# Designing a minibinder against a viral DUF7352 domain-containing protein

The site on this viral DUF7352 domain-containing protein poses a problem of mixed chemistry. Its strands and loops place greasy side chains beside charges of both signs, so a binder must cover the former without stranding the latter.

Target sequence: MKTIHRFPLRFIGDTELDLPKSAQVLSLTLHPNGQSMLYCVVDEGDTNKRKVTVRGIMTGEGFELEELGRVPFFLGTLNSLDGFVSHFFITEDTKFHIKRIDHV

Starting design, a helical minibinder of 94 residues: SVKEKVSIFGSELLKLAEEGMGNLEELEELEKEVDKAAEKVFNEPDPDAKGLYVLYIFIYMIKRFKRAIEEGDKEEWEELLEKFKKFLEKLANQ

This is the structural model for those sequences.
Amino acid sequence: MKTIHRFPLRFIGDTELDLPKSAQVLSLTLHPNGQSMLYCVVDEGDTNKRKVTVRGIMTGEGFELEELGRVPFFLGTLNSLDGFVSHFFITEDTKFHIKRIDHV
Amino acid sequence: SVKEKVSIFGSELLKLAEEGMGNLEELEELEKEVDKAAEKVFNEPDPDAKGLYVLYIFIYMIKRFKRAIEEGDKEEWEELLEKFKKFLEKLANQ
């Protein structure tokens, strides 16, 4: 049986998450409380975890492309009410590739 | 409190930025302090999300100020300073 979990993210910089291996990316959104949230579809009772690093990079911030890993996984872009914009990527370069729900 | 740290960090960053483009080392140290505070708040059981957001904007502004110094981009510096002042004005009206 499937369920949906949410994982708070740093708006800028790295967030390390312990995701169920079954996790599939559903959406990225700004919660009404101001936190950036990653929503995933997961199998209920999945005890197998993997570490995933999510990086928020703001418009105009410099970075090196190789910091995003071999094949960058773009999660989405969040706009704040103050006009600040962050773009989110998974930065791991592992055998375990997280997938979007709409691509599997 | 996050509110107190926001006030202190905001004032320190504004002071450094208004002094001109000569404060790269001071900006680097301030960035470390703000990031440390943001990490602590993020890991709290019920973090103050509004305060946390402001700390992230300070980190962003510091990174942009540092890039402008490294590139010698005075025009960008002045634009960033104006943007930062407008942000601080919005915070003061809340």
């Amino acid at each position: 049986m499937k369920t949906i979990h949410r994982f708070p993210l740093r708006f800028i910089g790295d967030t390390e998450l312990d995701l169920p291996k079954s996790a599939q990316v559903l959406s990225l959104t700004l919660h009404p409380n101001g936190q950036s949230m990653l929503y995933c579809v997961v199998d209920e009772g999945d005890t197998n975890k993997r570490k995933v690093t999510v990086r928020g990079i703001m418009t105009g911030e410099g970075f090196e492309l190789e910091e995003l890993g071999r094949v960058p996984f773009f999660l989405g872009t969040l706009n704040s009410l103050d006009g600040f914009v962050s773009h989110f990527f998974i930065t791991e370069d592992t055998k375990f590739h997280i997938k979007r729900i709409d691509h599997v | 409190s996050v509110k107190e740290k926001v006030s202190i960090f905001g004032s320190e960053l504004l002071k450094l930025a208004e002094e001109g483009m000569g404060n790269l080392e001071e900006l680097e140290e301030l960035e470390k302090e703000v990031d440390k505070a943001a990490e602590k708040v993020f890991n709290e059981p019920d973090p103050d999300a509004k305060g946390l957001y402001v700390l992230y904007i300070f980190i962003y502004m510091i990174k942009r100020f540092k890039r402008a110094i490294e590139e010698g981009d005075k025009e960008e510096w002045e634009e960033l300073l104006e943007k930062f002042k407008k942000f601080l004005e919005k915070l003061a009206n809340q």

At the start, binder helix 2 met the target around R10, helix 3 ran across target F11, I12, M58 and F84, and helix 4 reached target D82 and F84. Each round mutated the parent, meaning the best design so far, and was compared with it. All structures and binding changes here were computed, and none was confirmed by measurement.

## 1. I59A/K63E

In helix 3, binder I59 grazed target R10 and binder K63 lay against target E61. The variant was predicted to bind more weakly and was dropped. It could not be placed reliably on the target. A glutamate near target E61 may have been repelled, but the shortened side chain at 59 could also have contributed.

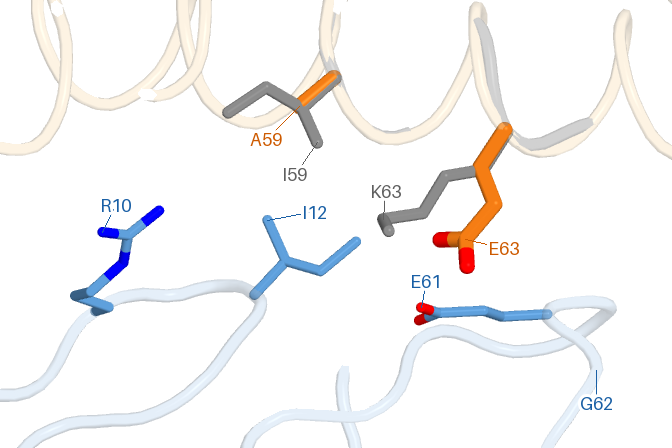
I59A/K63E laid onto the parent's pose near target R10, I12, E61 and G62, with old side chains gray, new ones orange and target residues blue. Dashes in these pictures mark polar contacts in a single prediction; the text follows the consensus of the predictions, so the two can differ.

## 2. M61L

Binder M61, in helix 3, only brushed target F84. Weaker binding was predicted, so methionine stayed. Leucine made equally slight contact, while the binder's D35 lost its salt bridge to target R10 and its K63 left target E61. Despite new contacts elsewhere, the branched side chain may have unsettled the helix's fit.

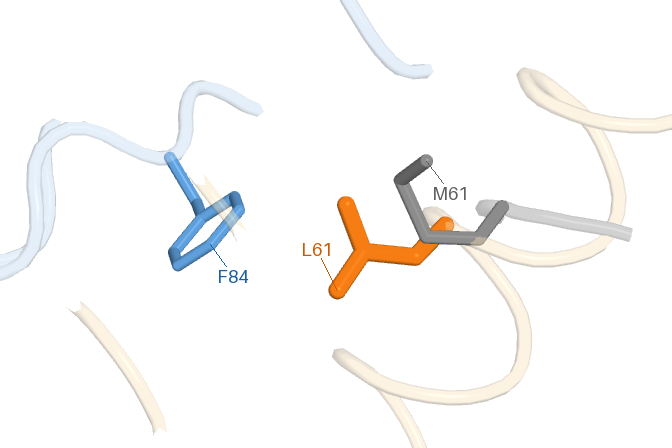
M61L beside target F84.

## 3. E39K

Binder E39, in helix 2, formed a salt bridge with target R10. The variant was predicted to bind about as tightly as the parent, which was retained. Lysine rested against the arginine despite their like charges, suggesting that this bridge contributed little overall.

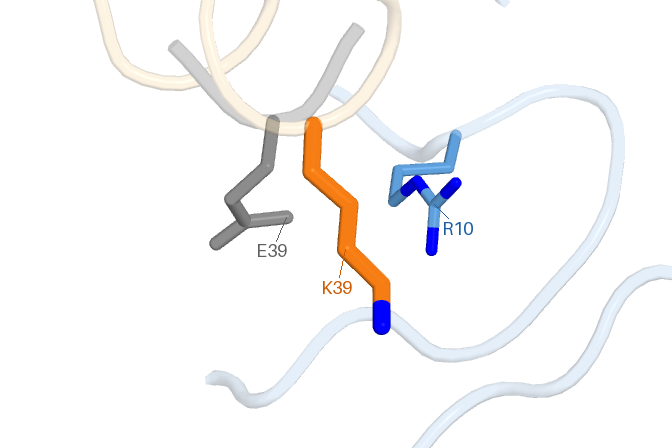
E39K beside target R10.

## 4. E39L/F42T

These helix 2 mutations replaced the binder's E39, paired with target R10, and its F42, which covered target P8, L9, R10 and T15. The pair was predicted to bind more weakly and was discarded. No dependable binding mode emerged. Since position 39 had tolerated a charge reversal, losing the ring was the likelier cause.

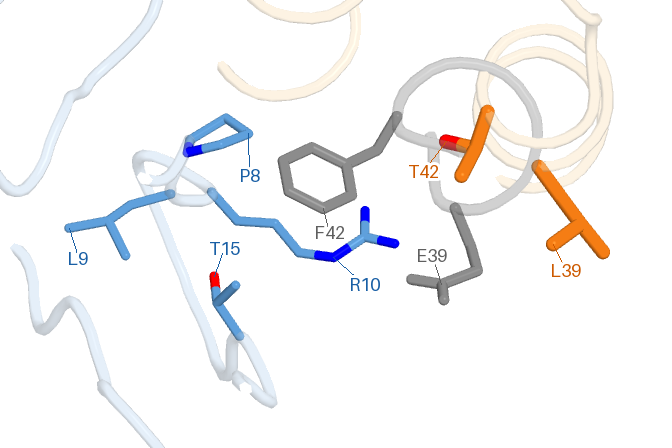
E39L/F42T with target P8, L9, R10 and T15.

## 5. F42Y

This round added a hydroxyl to binder F42, the ring covering target P8, L9, R10 and T15. Predicted binding was weaker, and the parent stood. Tyrosine kept only the R10 contact, and binder D35 lost its salt bridge to that arginine. The patch apparently had little room for a polar tip on the ring.

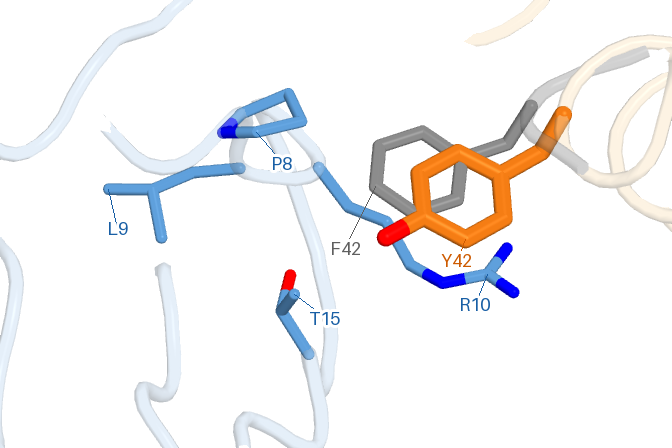
F42Y with target P8, L9, R10 and T15.

## 6. I57L/K90I

Binder I57 in helix 3 touched target F84, and binder K90 in helix 4 formed a salt bridge with target D82. This variant was predicted to bind far more weakly and was set aside. Its position on the target was uncertain. Altered branching beside F84, the lost charge pair, or both could have been responsible.

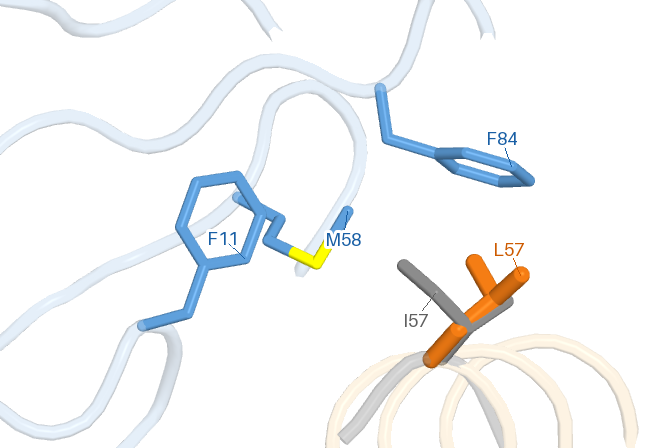
I57L laid onto the parent's pose near target F11, M58 and F84.

## 7. F87Y

Binder F87, in helix 4, made marginal contact with target D82. The variant was predicted to bind more tightly and became the parent. Tyrosine settled against target F84, while binder Y53 lost its hydrogen bond to target D82. Ring-to-ring contact probably helped, and a hydroxyl may have suited this polar edge.

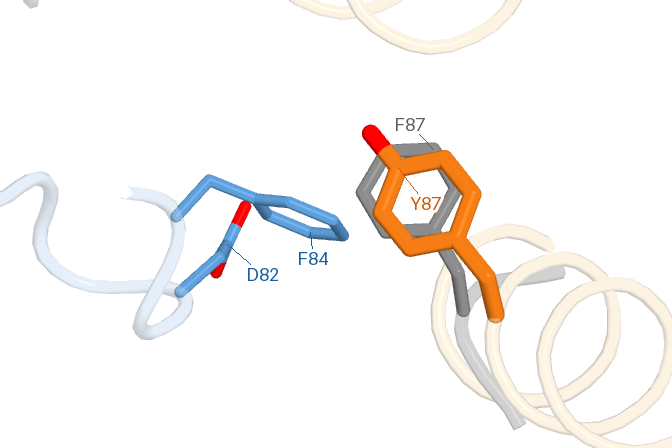
F87Y with target D82 and F84.

## 8. Y53F/Y60P

In helix 3, binder Y53 touched target F11 and hydrogen-bonded to target S80. Binder Y60 lay over target M58 and F84 and hydrogen-bonded to the target's T59 backbone. Far weaker binding was predicted, and neither mutation was kept. The complex could not be modelled with confidence. Proline was the stronger suspect, since it both removed a ring and tends to break helices.

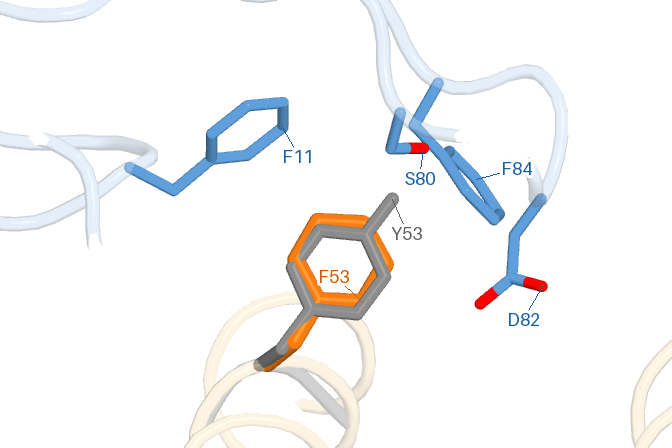
Y53F with target F11, S80, D82 and F84.

## 9. F42G

Glycine replaced the binder ring that spanned target P8, L9, R10 and T15. The design was predicted to bind far more weakly, so F42 remained. No reliable pose was found, probably because glycine left the patch uncovered and loosened helix 2.

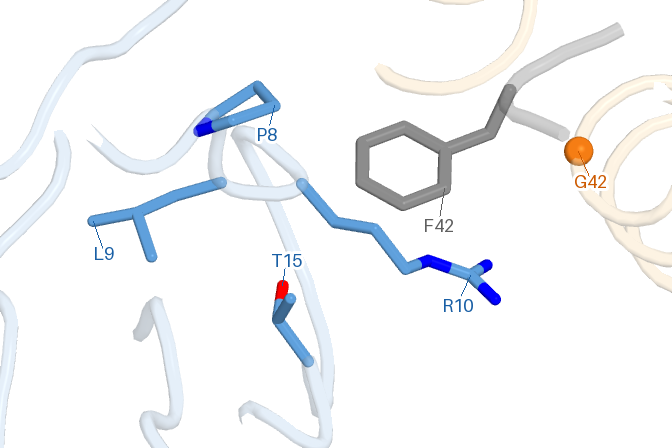
F42G with target P8, L9, R10 and T15.

## 10. F9Y/E76Q

Neither binder F9 in helix 1 nor binder E76 in helix 4 touched the target consistently. Together, the mutations were predicted to bind far more tightly, and both were carried forward. The new residues also made no steady contact, though binder R64 reached target G60 and binder A49 moved from target Q35 to G34. These small shifts did not explain the gain. An effect on the binder's fold or charge was possible, but neither mutation was tested alone.

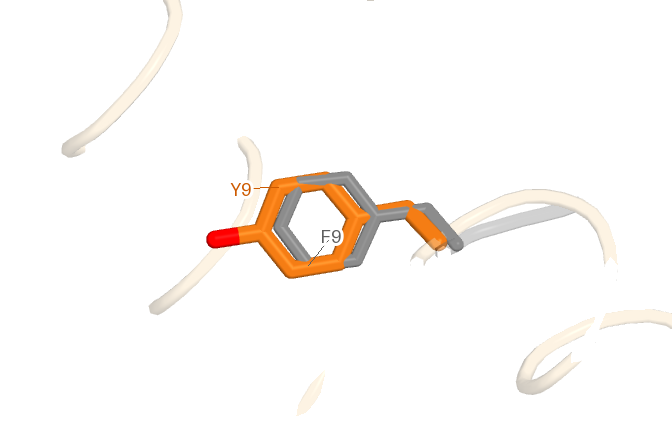
F9Y, with no target residue close enough to be drawn.

## 11. D35E/Y60R

Binder D35 in helix 2 paired with target R10, while binder Y60 covered target I12, M58 and F84 and bonded to the target's T59 backbone. The variant was predicted to bind far more weakly and was abandoned. It yielded no trustworthy pose. Arginine probably suited the greasy cluster poorly, although the longer acid at 35 may have added to the loss.

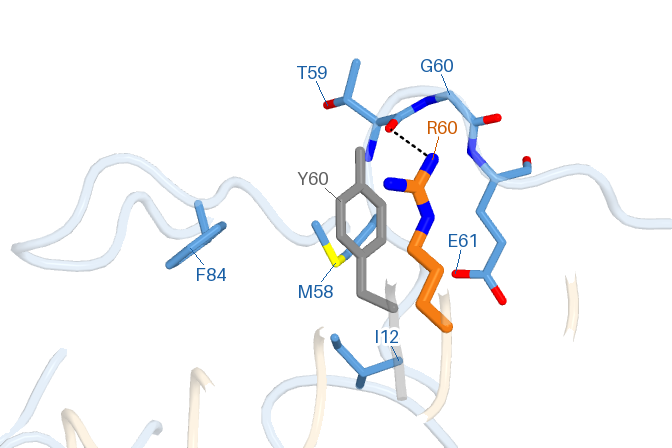
Y60R with target I12, M58, T59, G60, E61 and F84.

## 12. F42P/K83R

Binder F42 still covered target P8, L9, R10 and T15, and binder K83 in helix 4 skimmed target F84. Predicted binding was far weaker, leaving the parent in place. Arginine gained contact with F84, but proline reached only P8, and binder E39 lost target R10. Binder N43 and E44 found new partners, plausibly because proline distorted the end of helix 2.

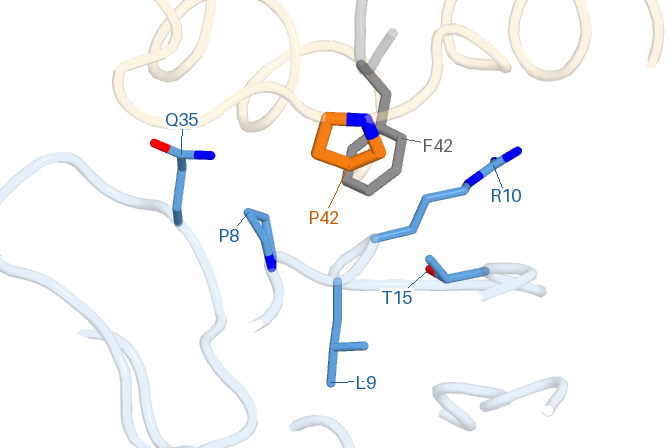
F42P with target P8, L9, R10, T15 and Q35.

## 13. Y56F

Binder Y56, in helix 3, lay against target R10, F11 and I12. Without its hydroxyl, the design was predicted to bind far more weakly, so tyrosine stayed. Phenylalanine touched the same residues, while binder I59 lost target I12 and binder R64 lost target G60. The hydroxyl may have helped seat the helix, but the contacts did not account for so large a loss.

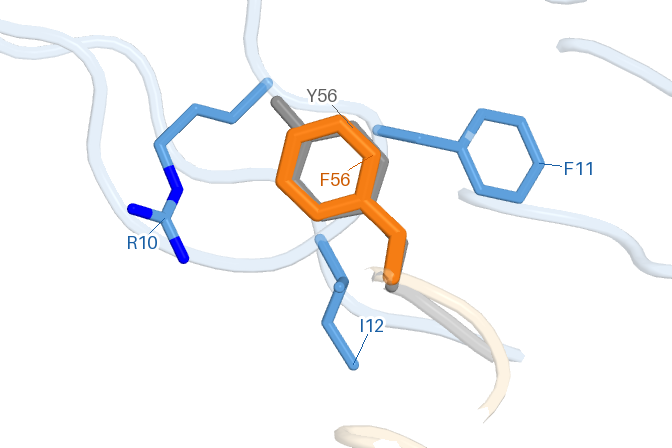
Y56F with target R10, F11 and I12.

## 14. F42E/Y53V

Binder F42 spanned target P8, L9, R10 and T15, while binder Y53 touched target F11, S80 and D82. The combination was predicted to bind far more weakly and was rejected. The pose shifted: glutamate formed a salt bridge with target R10, binder E39 lost its own, and valine met target G34 and Q35. A charge pair seemed a poor substitute for the ring at 42, though valine's share was unknown.

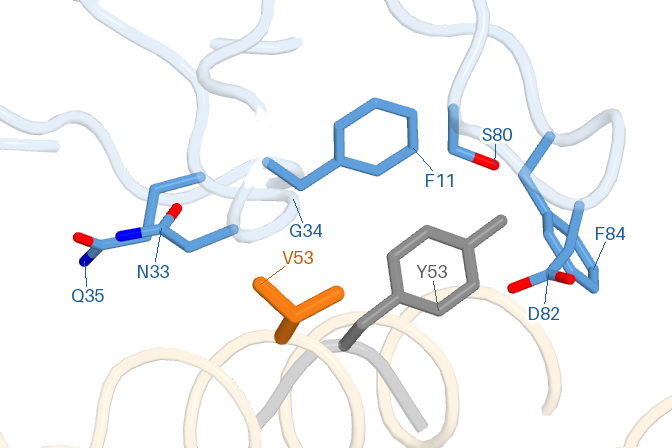
Y53V with target F11, N33, G34, Q35, S80, D82 and F84.

## 15. Y53Q

Binder Y53 touched target F11 and D82 and hydrogen-bonded to target S80. With glutamine there, the design was predicted to bind more tightly and became the parent. Only the F11 contact remained, and binder A49 left target G34. The ring and its hydrogen bond thus appeared dispensable, and a slimmer polar side chain may have fitted this edge more easily.

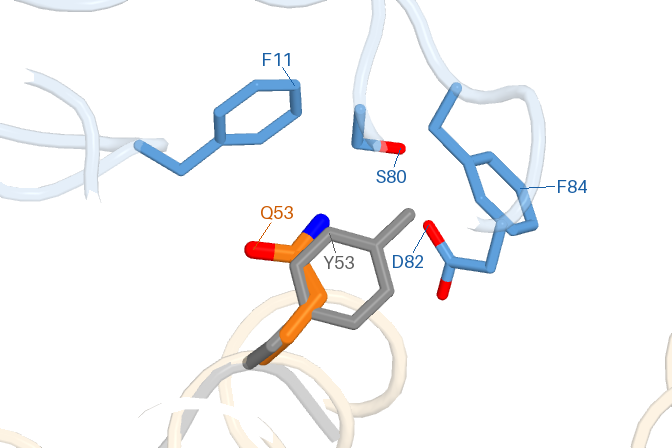
Y53Q with target F11, S80, D82 and F84.

## 16. I57V

Binder I57 contacted target M58 and F84. Predicted binding was essentially unchanged, and isoleucine was retained. Valine lost M58 but kept F84, suggesting that the extra methyl group mattered little.

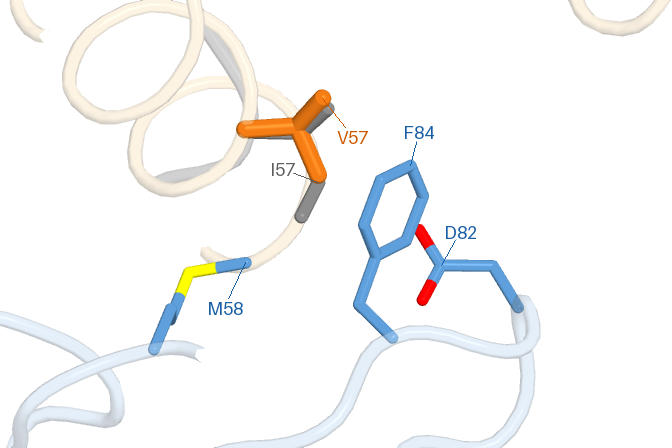
I57V with target M58, D82 and F84.

## What this target wants from a binder

The best design came from round 15 and carried F9Y/Y53Q/E76Q/F87Y. It had a confidently modelled interface and was predicted to bind far more tightly than the start.

Final sequence: SVKEKVSIYGSELLKLAEEGMGNLEELEELEKEVDKAAEKVFNEPDPDAKGLQVLYIFIYMIKRFKRAIEEGDKEQWEELLEKFKKYLEKLANQ

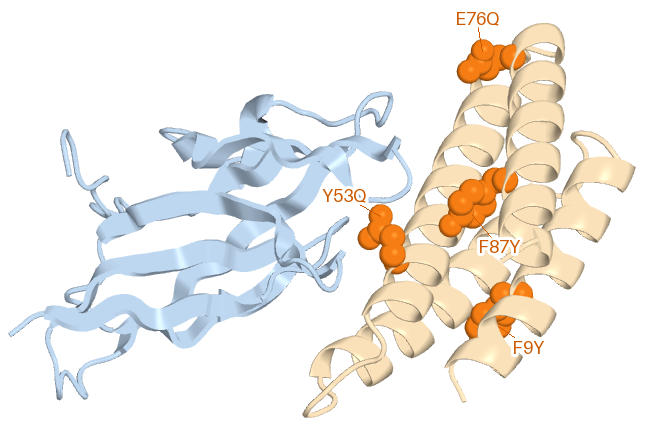
The final complex, with the target pale blue, the binder pale orange and side chains differing from the start as orange spheres.

The predictions favored an interface carried by aromatic binder residues: phenylalanine at 42 over target P8, L9, R10 and T15, tyrosine at 56 against target R10, F11 and I12, and tyrosine at 87 against target F84. Tyrosine at 60, over target I12, M58 and F84, also looked important, although it was never changed alone. Hydroxyls mattered by position, being favored at 56 and 87 and disfavored at 42.

Around these rings, the predictions favored binder glutamine at 53, methionine at 61, and isoleucine or valine at 57. Binder D35 and E39 paired with target R10, though E39 was replaceable by lysine. Binder Y9 and Q76 were favored as a pair, without steady target contact.

The predictions argued against replacing the rings at 42 and 60 with small, charged or helix-breaking residues. With less certainty, they also disfavored placing an acid beside target E61 or removing the lysine that initially paired with target D82.